Student: What surface of the target, a DUF302 domain-containing protein from Verrucomicrobiota, does this antibody Fv cover?

The target sequence is MNNQQTSPNPDSPVFSRTTSTPADATAARLMEVAKENGFGTLHSYDLKQILTSKGFPQTKACHVLEVCNPAQASKVLAADYGMNIMLPCRISVYEDDGKTVIAMARPASLIGLFAPKAELQAVAREVESTMVKIIEDTAGGS

The starting VH and VL are VH: QVQLVQSGAEVKKPGASVKVSCKASGYTFTDSDLSWVRQAPGQGLEWMGVIFNIGITLYAQKLQGRVTMTTDTSTSTAYMELRSLRSDDTAVYYCARLHRTYFDVWGQGTTVTVSS VL: DIQMTQSPSSLSASVGDRVTITCRASEDIVFFISWYQQKPGKAPKLLIYATDYLYTGVPSRFSGSGSGTDFTLTISSLQPEDFATYYCQQPFFPITFGQGTKLEIK

Backbone model:
Amino acid sequence: MNNQQTSPNPDSPVFSRTTSTPADATAARLMEVAKENGFGTLHSYDLKQILTSKGFPQTKACHVLEVCNPAQASKVLAADYGMNIMLPCRISVYEDDGKTVIAMARPASLIGLFAPKAELQAVAREVESTMVKIIEDTAGGS
Amino acid sequence: QVQLVQSGAEVKKPGASVKVSCKASGYTFTDSDLSWVRQAPGQGLEWMGVIFNIGITLYAQKLQGRVTMTTDTSTSTAYMELRSLRSDDTAVYYCARLHRTYFDVWGQGTTVTVSS
Amino acid sequence: DIQMTQSPSSLSASVGDRVTITCRASEDIVFFISWYQQKPGKAPKLLIYATDYLYTGVPSRFSGSGSGTDFTLTISSLQPEDFATYYCQQPFFPITFGQGTKLEIK
Repeated sequence: MNNQQTSPNPDSPVFSRTTSTPADATAARLMEVAKENGFGTLHSYDLKQILTSKGFPQTKACHVLEVCNPAQASKVLAADYGMNIMLPCRISVYEDDGKTVIAMARPASLIGLFAPKAELQAVAREVESTMVKIIEDTAGGS
Repeated sequence: QVQLVQSGAEVKKPGASVKVSCKASGYTFTDSDLSWVRQAPGQGLEWMGVIFNIGITLYAQKLQGRVTMTTDTSTSTAYMELRSLRSDDTAVYYCARLHRTYFDVWGQGTTVTVSS
Repeated sequence: DIQMTQSPSSLSASVGDRVTITCRASEDIVFFISWYQQKPGKAPKLLIYATDYLYTGVPSRFSGSGSGTDFTLTISSLQPEDFATYYCQQPFFPITFGQGTKLEIK
């Protein structure tokens, strides 16, 4: 049994957690946890189902969830309308080596690629803090 | 204890301005957004605008050009100034904390009466 | 702008009645609706957020339901302190409230 020391790297572009709950159930739980924290799931993509239905069989679950908070999205657009390309936020829930991974590209890391105004960096950190809570609560509630 | 405490009632003549204050306590002022909502006598709630915790404002279109919302983070106080007052600006003015998608904390309201 | 239309504008009910107030949004607001209670001379008080989450300290006789454009606030057994005006609210900018529903004792 290997208890790997996994400290989040604050500069890492990816934040993730794992759970033993199957990916389909984990995705459903994530949507409810996000809702409670003020993030609506605008779209959900079941990539396994989509690709398989188009003739490209997949064996591993992969859900891509697009989530949005109206006030946070409005702050981004008001500060720099061109940053709409960062909206909505995305969380993936996928099967990996018999476990479920819940992962996102960190909003604060992504926004940094665009040399953001200080206001936008602050909004990105705020969004990231809430998204981390959503992911942790989803994984911990399994 | 989270609180929003507003300045006292005002009586103004048409054409004047009014500035209402809203002092926050019991939470980190810069962690939340603040809106102003008014209610004319016998009427419903009308959103006036928001000042985001990053200092950016959005105003209701009908008030654009007449309203200014500001904050002083050193005193944890928000301000709403409404200029060129008309009789139909007579209302109770509330400040309210916007938390995620809802207004969880409201000030006690400030009555502004505009009469000639 | 998203318009919020409440029904009815007013209603009379007796203590113990089940009361239902509806709110219809002019556009899909997913589940982003909040409900407020306001008594005369007082600030509004949050009851429910995100359609069906009860705010801290709100009695369990209050509940919410709906999705998309159609939403409902229900009081399962009306109490004397529930006579007030009720407002729904959507959080997309510009933020809008329903016109209110006045609940009176009869």

Tutor: With each chain numbered sequentially, it covers a helix bearing Glu32, Lys35 and Glu36, the loop and strand around Gly40, a helix running from Pro70 to Ala79, and another carrying Glu119, Val123 and Glu126. All structures and binding changes here are computed, not measured. Each trial is compared with the template, the best design so far.

Student: How does VH Arg100Thr stack up against the starting template?

Tutor: Roughly level in predicted binding, so the template stays. In CDR-H3, arginine hydrogen-bonds to the target's Asn37 and the backbone of Glu36, and lies against Gly38. Threonine only grazes that region, which suggests those bonds contribute little overall.

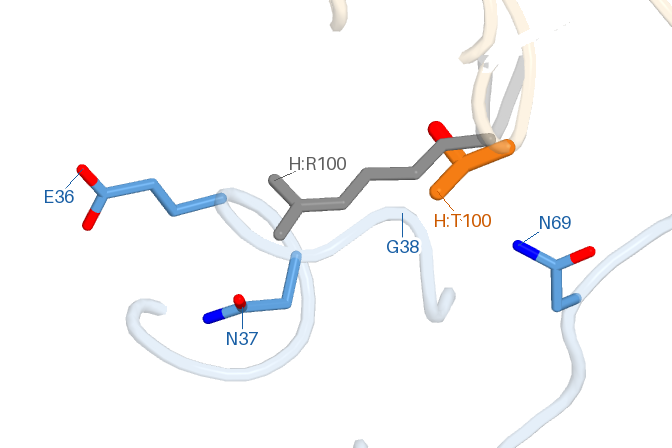
VH Arg100Thr beside target Glu36, Asn37, Gly38 and Asn69, with the old side chain gray, the new one orange and target residues blue. Here and below, any dashes link polar atoms that lie close in one sampled model; the text counts only contacts that most of the models share.

Student: VH Asp33Gln: keep or toss?

Tutor: Toss; predicted binding is far worse. This CDR-H1 aspartate forms a salt bridge with the target's Lys75. Neutral glutamine cannot supply the charge, a plausible cause, but the variant has no reliable modelled placement, so its contacts are unknown.

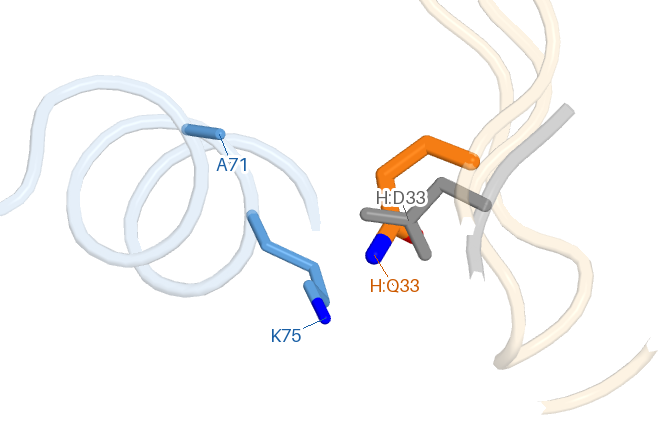
VH Asp33Gln with target Ala71 and Lys75.

Student: Is VL Pro91Ala a favourable replacement?

Tutor: Yes, it is predicted to be favourable, and it enters the template. Both residues at this CDR-L3 position merely brush the target's Pro70. Elsewhere, VH Phe52 gains contact with target Ser74, while VH Arg100 loses contact with target Gly38. A smaller, less constrained residue may let the loops settle better, though the local contacts do not explain the gain.

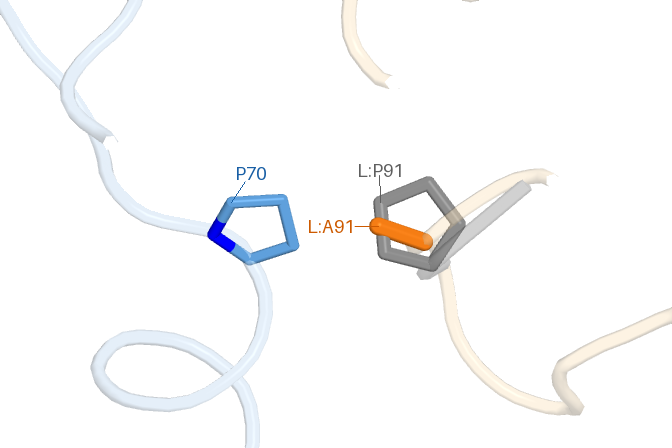
VL Pro91Ala with target Pro70.

Student: Does VH Phe52Met raise, lower or preserve binding?

Tutor: It lowers predicted binding sharply and is discarded. The CDR-H2 phenylalanine rests against the target's Ser74 and Lys75. With methionine, the complex cannot be modelled with confidence. I infer that a flexible hydrophobic chain is a poor substitute for a flat, rigid ring here.

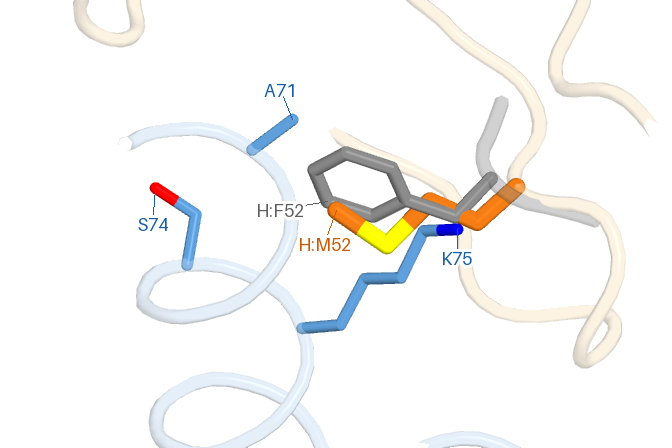
VH Phe52Met with target Ala71, Ser74 and Lys75.

Student: What is the net effect of VL Phe92Trp?

Tutor: A net gain in predicted binding, so it joins the template. In CDR-L3, phenylalanine leans on the target's Pro70; tryptophan keeps that contact and reaches Cys68 too. Proline sits well against aromatic faces, and the larger ring system probably covers more of this nonpolar patch.

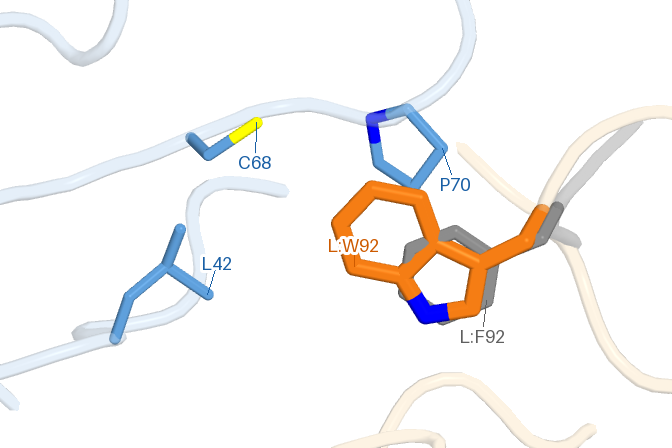
VL Phe92Trp with target Leu42, Cys68 and Pro70.

Student: Is the VH Asp33Glu variant a stronger binder than the template?

Tutor: No, it is predicted to be equivalent, and aspartate stays. Glutamate retains the salt bridge to the target's Lys75 and also lies against that residue, but brings its charge near the like-charged target Glu126. Those effects may cancel. Since glutamate is tolerated and similarly sized glutamine is not, charge appears to matter more than length.

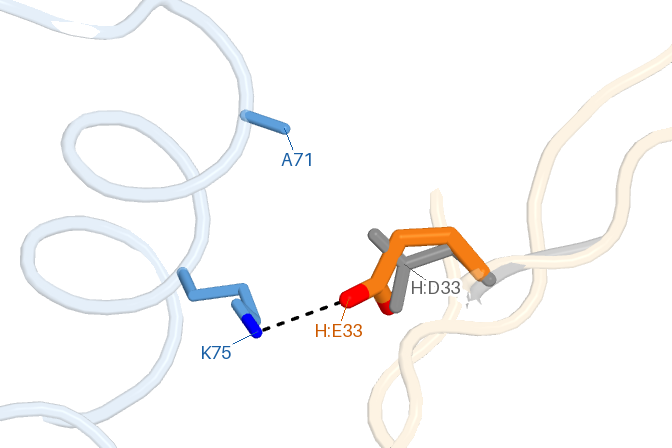
VH Asp33Glu with target Ala71 and Lys75.

Student: How does VL Trp92Val compare with the template?

Tutor: It falls behind in predicted binding, so tryptophan remains. Valine loses the target's Cys68 and only skims Pro70. It is hydrophobic, but apparently too short to span the patch.

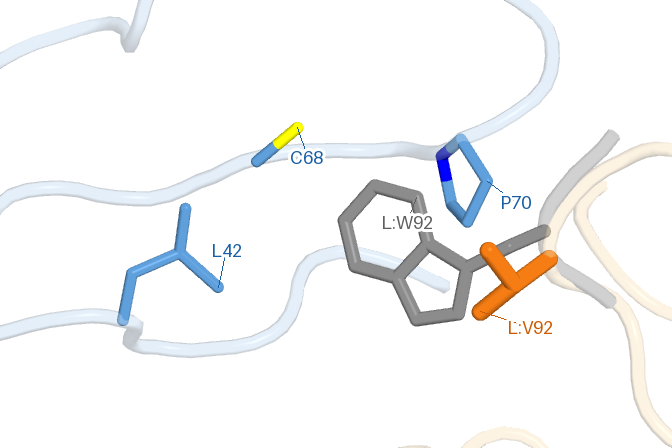
VL Trp92Val with target Leu42, Cys68 and Pro70.

Student: Keep or toss VL Phe31His?

Tutor: Keep; predicted binding improves, and this becomes the template. Both rings at this CDR-L1 position sit against the target's Lys35 and Gly40, and neighbouring VL Phe32 now reaches target Phe39. A smaller, more polar ring may suit this partly polar surface, but its own contacts are unchanged, so the reason is uncertain.

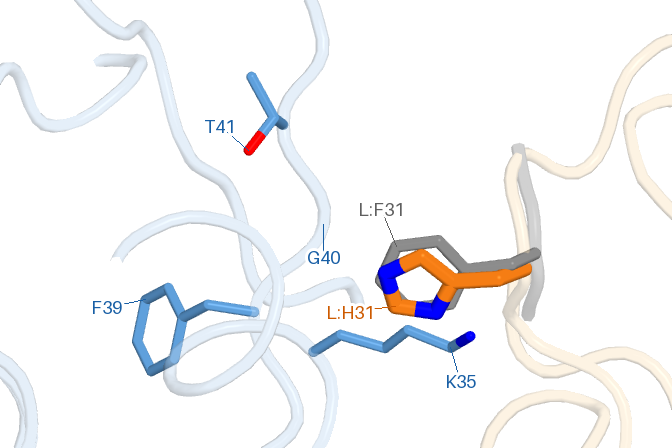
VL Phe31His with target Lys35, Phe39, Gly40 and Thr41.

Student: Would VL Trp92His be favourable?

Tutor: No, the prediction is unfavourable, and the template stands. In the current template, tryptophan covers the target's Leu42 as well as Cys68 and Pro70. Histidine keeps just a faint touch on Pro70. Taken with valine and phenylalanine, this suggests the position needs a broad hydrophobic face, which a small polar ring lacks.

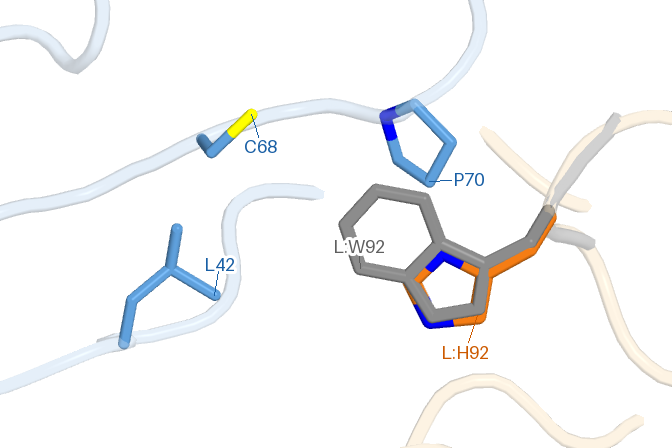
VL Trp92His with target Leu42, Cys68 and Pro70.

Student: Does VH Asp31Val raise binding, lower it or preserve it?

Tutor: It preserves predicted binding and is not adopted. This CDR-H1 aspartate hardly reaches the target's Glu126, and valine makes no lasting contact. Removing an acid near another acid might seem useful, but the position is probably too peripheral to matter.

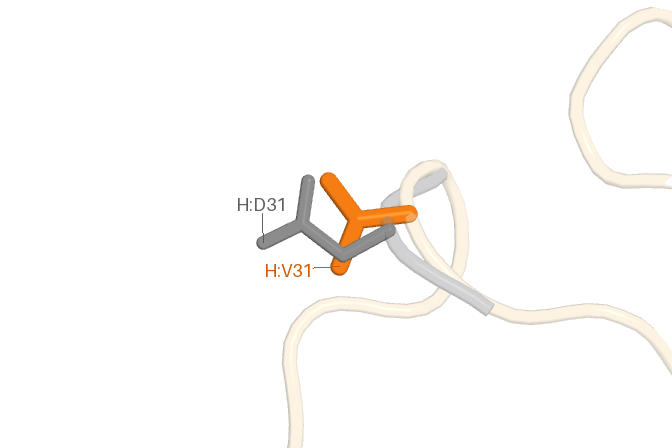
VH Asp31Val, with no target residue close enough to be drawn.

Student: What does VH Phe52Tyr do to binding overall?

Tutor: It gives a predicted net loss, so phenylalanine stays. The template's ring now contacts the target's Ala71, Ser74 and Lys75. Tyrosine adds a hydrogen bond to Ser74 but gives up Ala71, and VH Thr101 shifts from target Gly38 to Pro70. Accommodating the hydroxyl may displace the ring, costing more than the new bond returns.

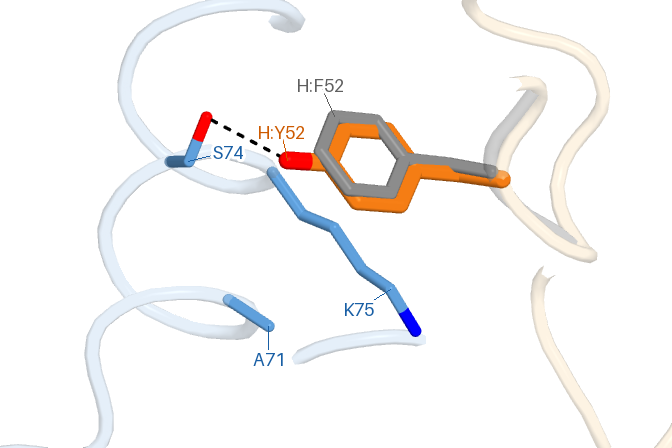
VH Phe52Tyr with target Ala71, Ser74 and Lys75.

Student: Does VH Arg100Ser bind more strongly than the template?

Tutor: No, the two are predicted to be equivalent, and arginine is retained. Here arginine hydrogen-bonds to the target's Asn37, lies along Asn37 and Gly38, and makes a backbone hydrogen bond with Asn69. Serine keeps only a hydrogen bond to Asn69, while VH Thr101 again moves toward target Pro70. As with threonine, the long charged side chain looks dispensable.

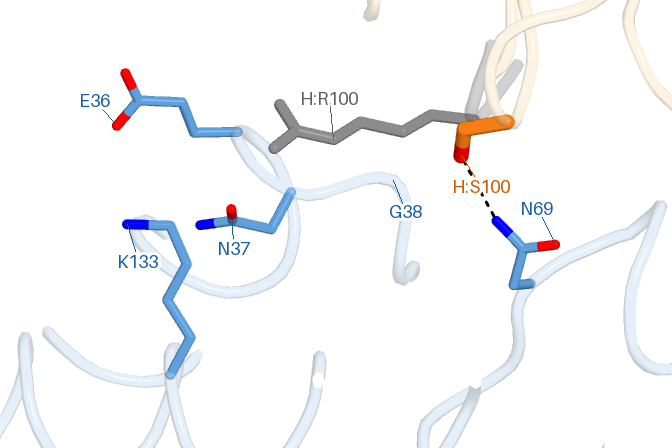
VH Arg100Ser with target Glu36, Asn37, Gly38, Asn69 and Lys133.

Student: Where does VL Phe32Ser stand against the template?

Tutor: About level in predicted binding, so nothing is carried forward. The CDR-L1 phenylalanine contacts the target's Phe39, Gly40 and Pro70, whereas serine holds no consistent contact. VL His31 and VH Arg100 also lose some packing, but VL Val30 comes to rest on target Gly40 and Leu42. That rearrangement may compensate for the missing ring.

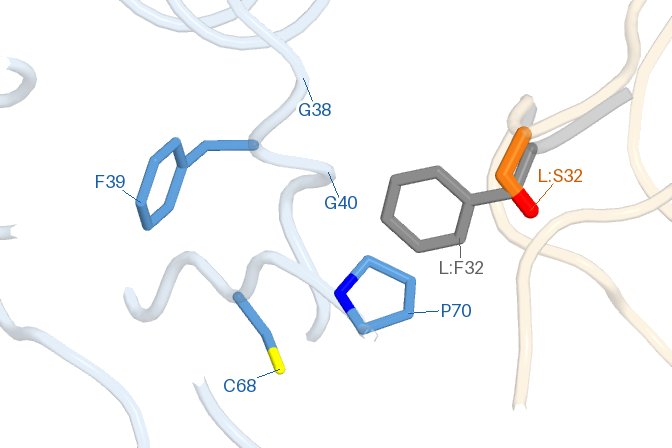
VL Phe32Ser with target Gly38, Phe39, Gly40, Cys68 and Pro70.

Student: And VL Ala91Phe, keep or toss?

Tutor: Toss; predicted binding worsens. Phenylalanine presses against the target's Pro70 and Ala71, where alanine scarcely reaches Pro70. However, VH Arg100 loses target Gly38 and VL Phe32 loses target Phe39. The bulk probably disturbs neighbouring loops, consistent with alanine also outperforming proline here.

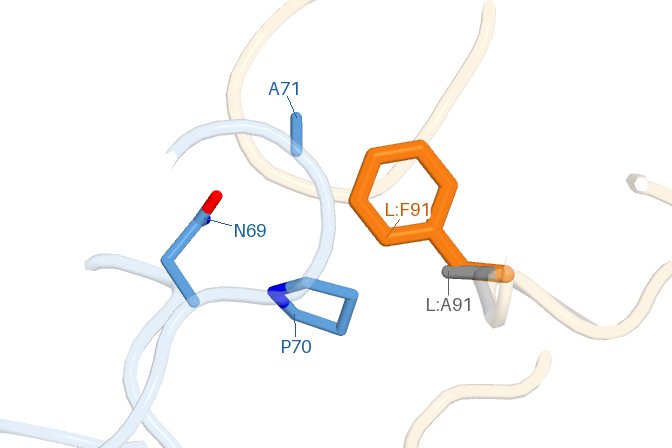
VL Ala91Phe with target Asn69, Pro70 and Ala71.

Student: Is VH Leu58Gln favourable for binding?

Tutor: It is predicted to be neutral, and leucine stays. Either side chain at this CDR-H2 position makes only glancing contact with the target's Ser74, so polarity seems to count for little at this edge.

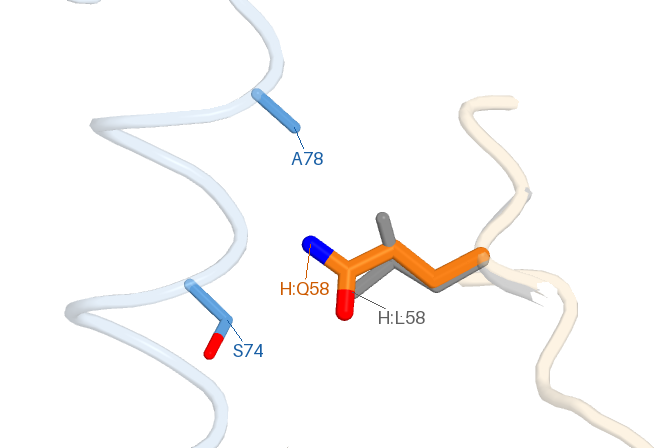
VH Leu58Gln with target Ser74 and Ala78.

Student: Is binding raised, lowered or preserved by VL Asp52Pro?

Tutor: Lowered, in the prediction, so the template is unchanged. The CDR-L2 aspartate forms a salt bridge with the target's Lys35, despite lying near the like-charged Glu32. Proline removes both interactions and hardly meets Lys35. The bridge may outweigh the repulsion, although proline could also strain the loop.

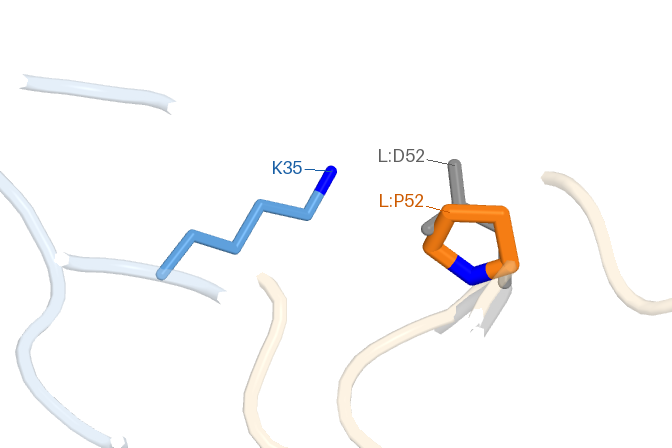
VL Asp52Pro with target Lys35.

Student: Which design comes out best overall?

Tutor: The one carrying VL Pro91Ala/Phe92Trp/Phe31His, with VH unchanged. It is predicted to bind far better than the start, and its interface is modelled with confidence.

Its sequences are VH: QVQLVQSGAEVKKPGASVKVSCKASGYTFTDSDLSWVRQAPGQGLEWMGVIFNIGITLYAQKLQGRVTMTTDTSTSTAYMELRSLRSDDTAVYYCARLHRTYFDVWGQGTTVTVSS VL: DIQMTQSPSSLSASVGDRVTITCRASEDIVHFISWYQQKPGKAPKLLIYATDYLYTGVPSRFSGSGSGTDFTLTISSLQPEDFATYYCQQAWFPITFGQGTKLEIK

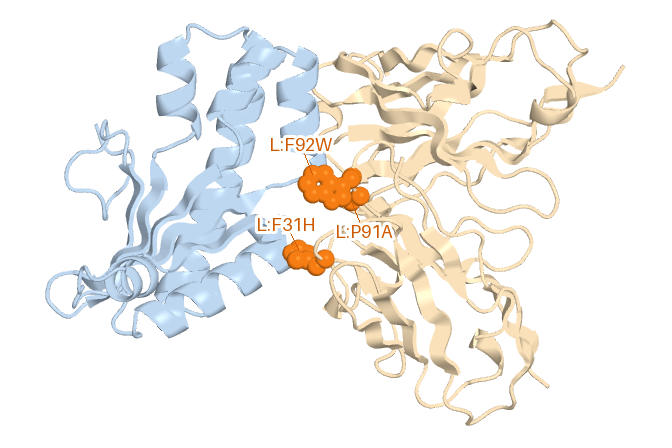
The whole final complex, with the target pale blue, the binder pale orange and side chains that differ from the start as orange spheres.

Student: So what does this target want from a binder?

Tutor: The predictions favor acidic partners for the target's lysines: aspartate or glutamate at VH 33 for Lys75 and, less certainly, aspartate at VL 52 for Lys35. They favor phenylalanine at VH 52 against target Ala71, Ser74 and Lys75, and tryptophan at VL 92 across target Leu42, Cys68 and Pro70. VL 91 does best with small alanine, and VL 31 prefers histidine to phenylalanine.

VH Asn53, Ile54 and Ile56 and VL Tyr53 and Phe93 also line the modelled interface, but their importance is untested. VH 31, 58 and 100 and VL 32 tolerate the replacements tried. The predictions argue against neutralizing VH 33, putting methionine or tyrosine at VH 52, shrinking VL 92, crowding VL 91 or placing proline at VL 52, even where a replacement adds a contact or hydrogen bond of its own.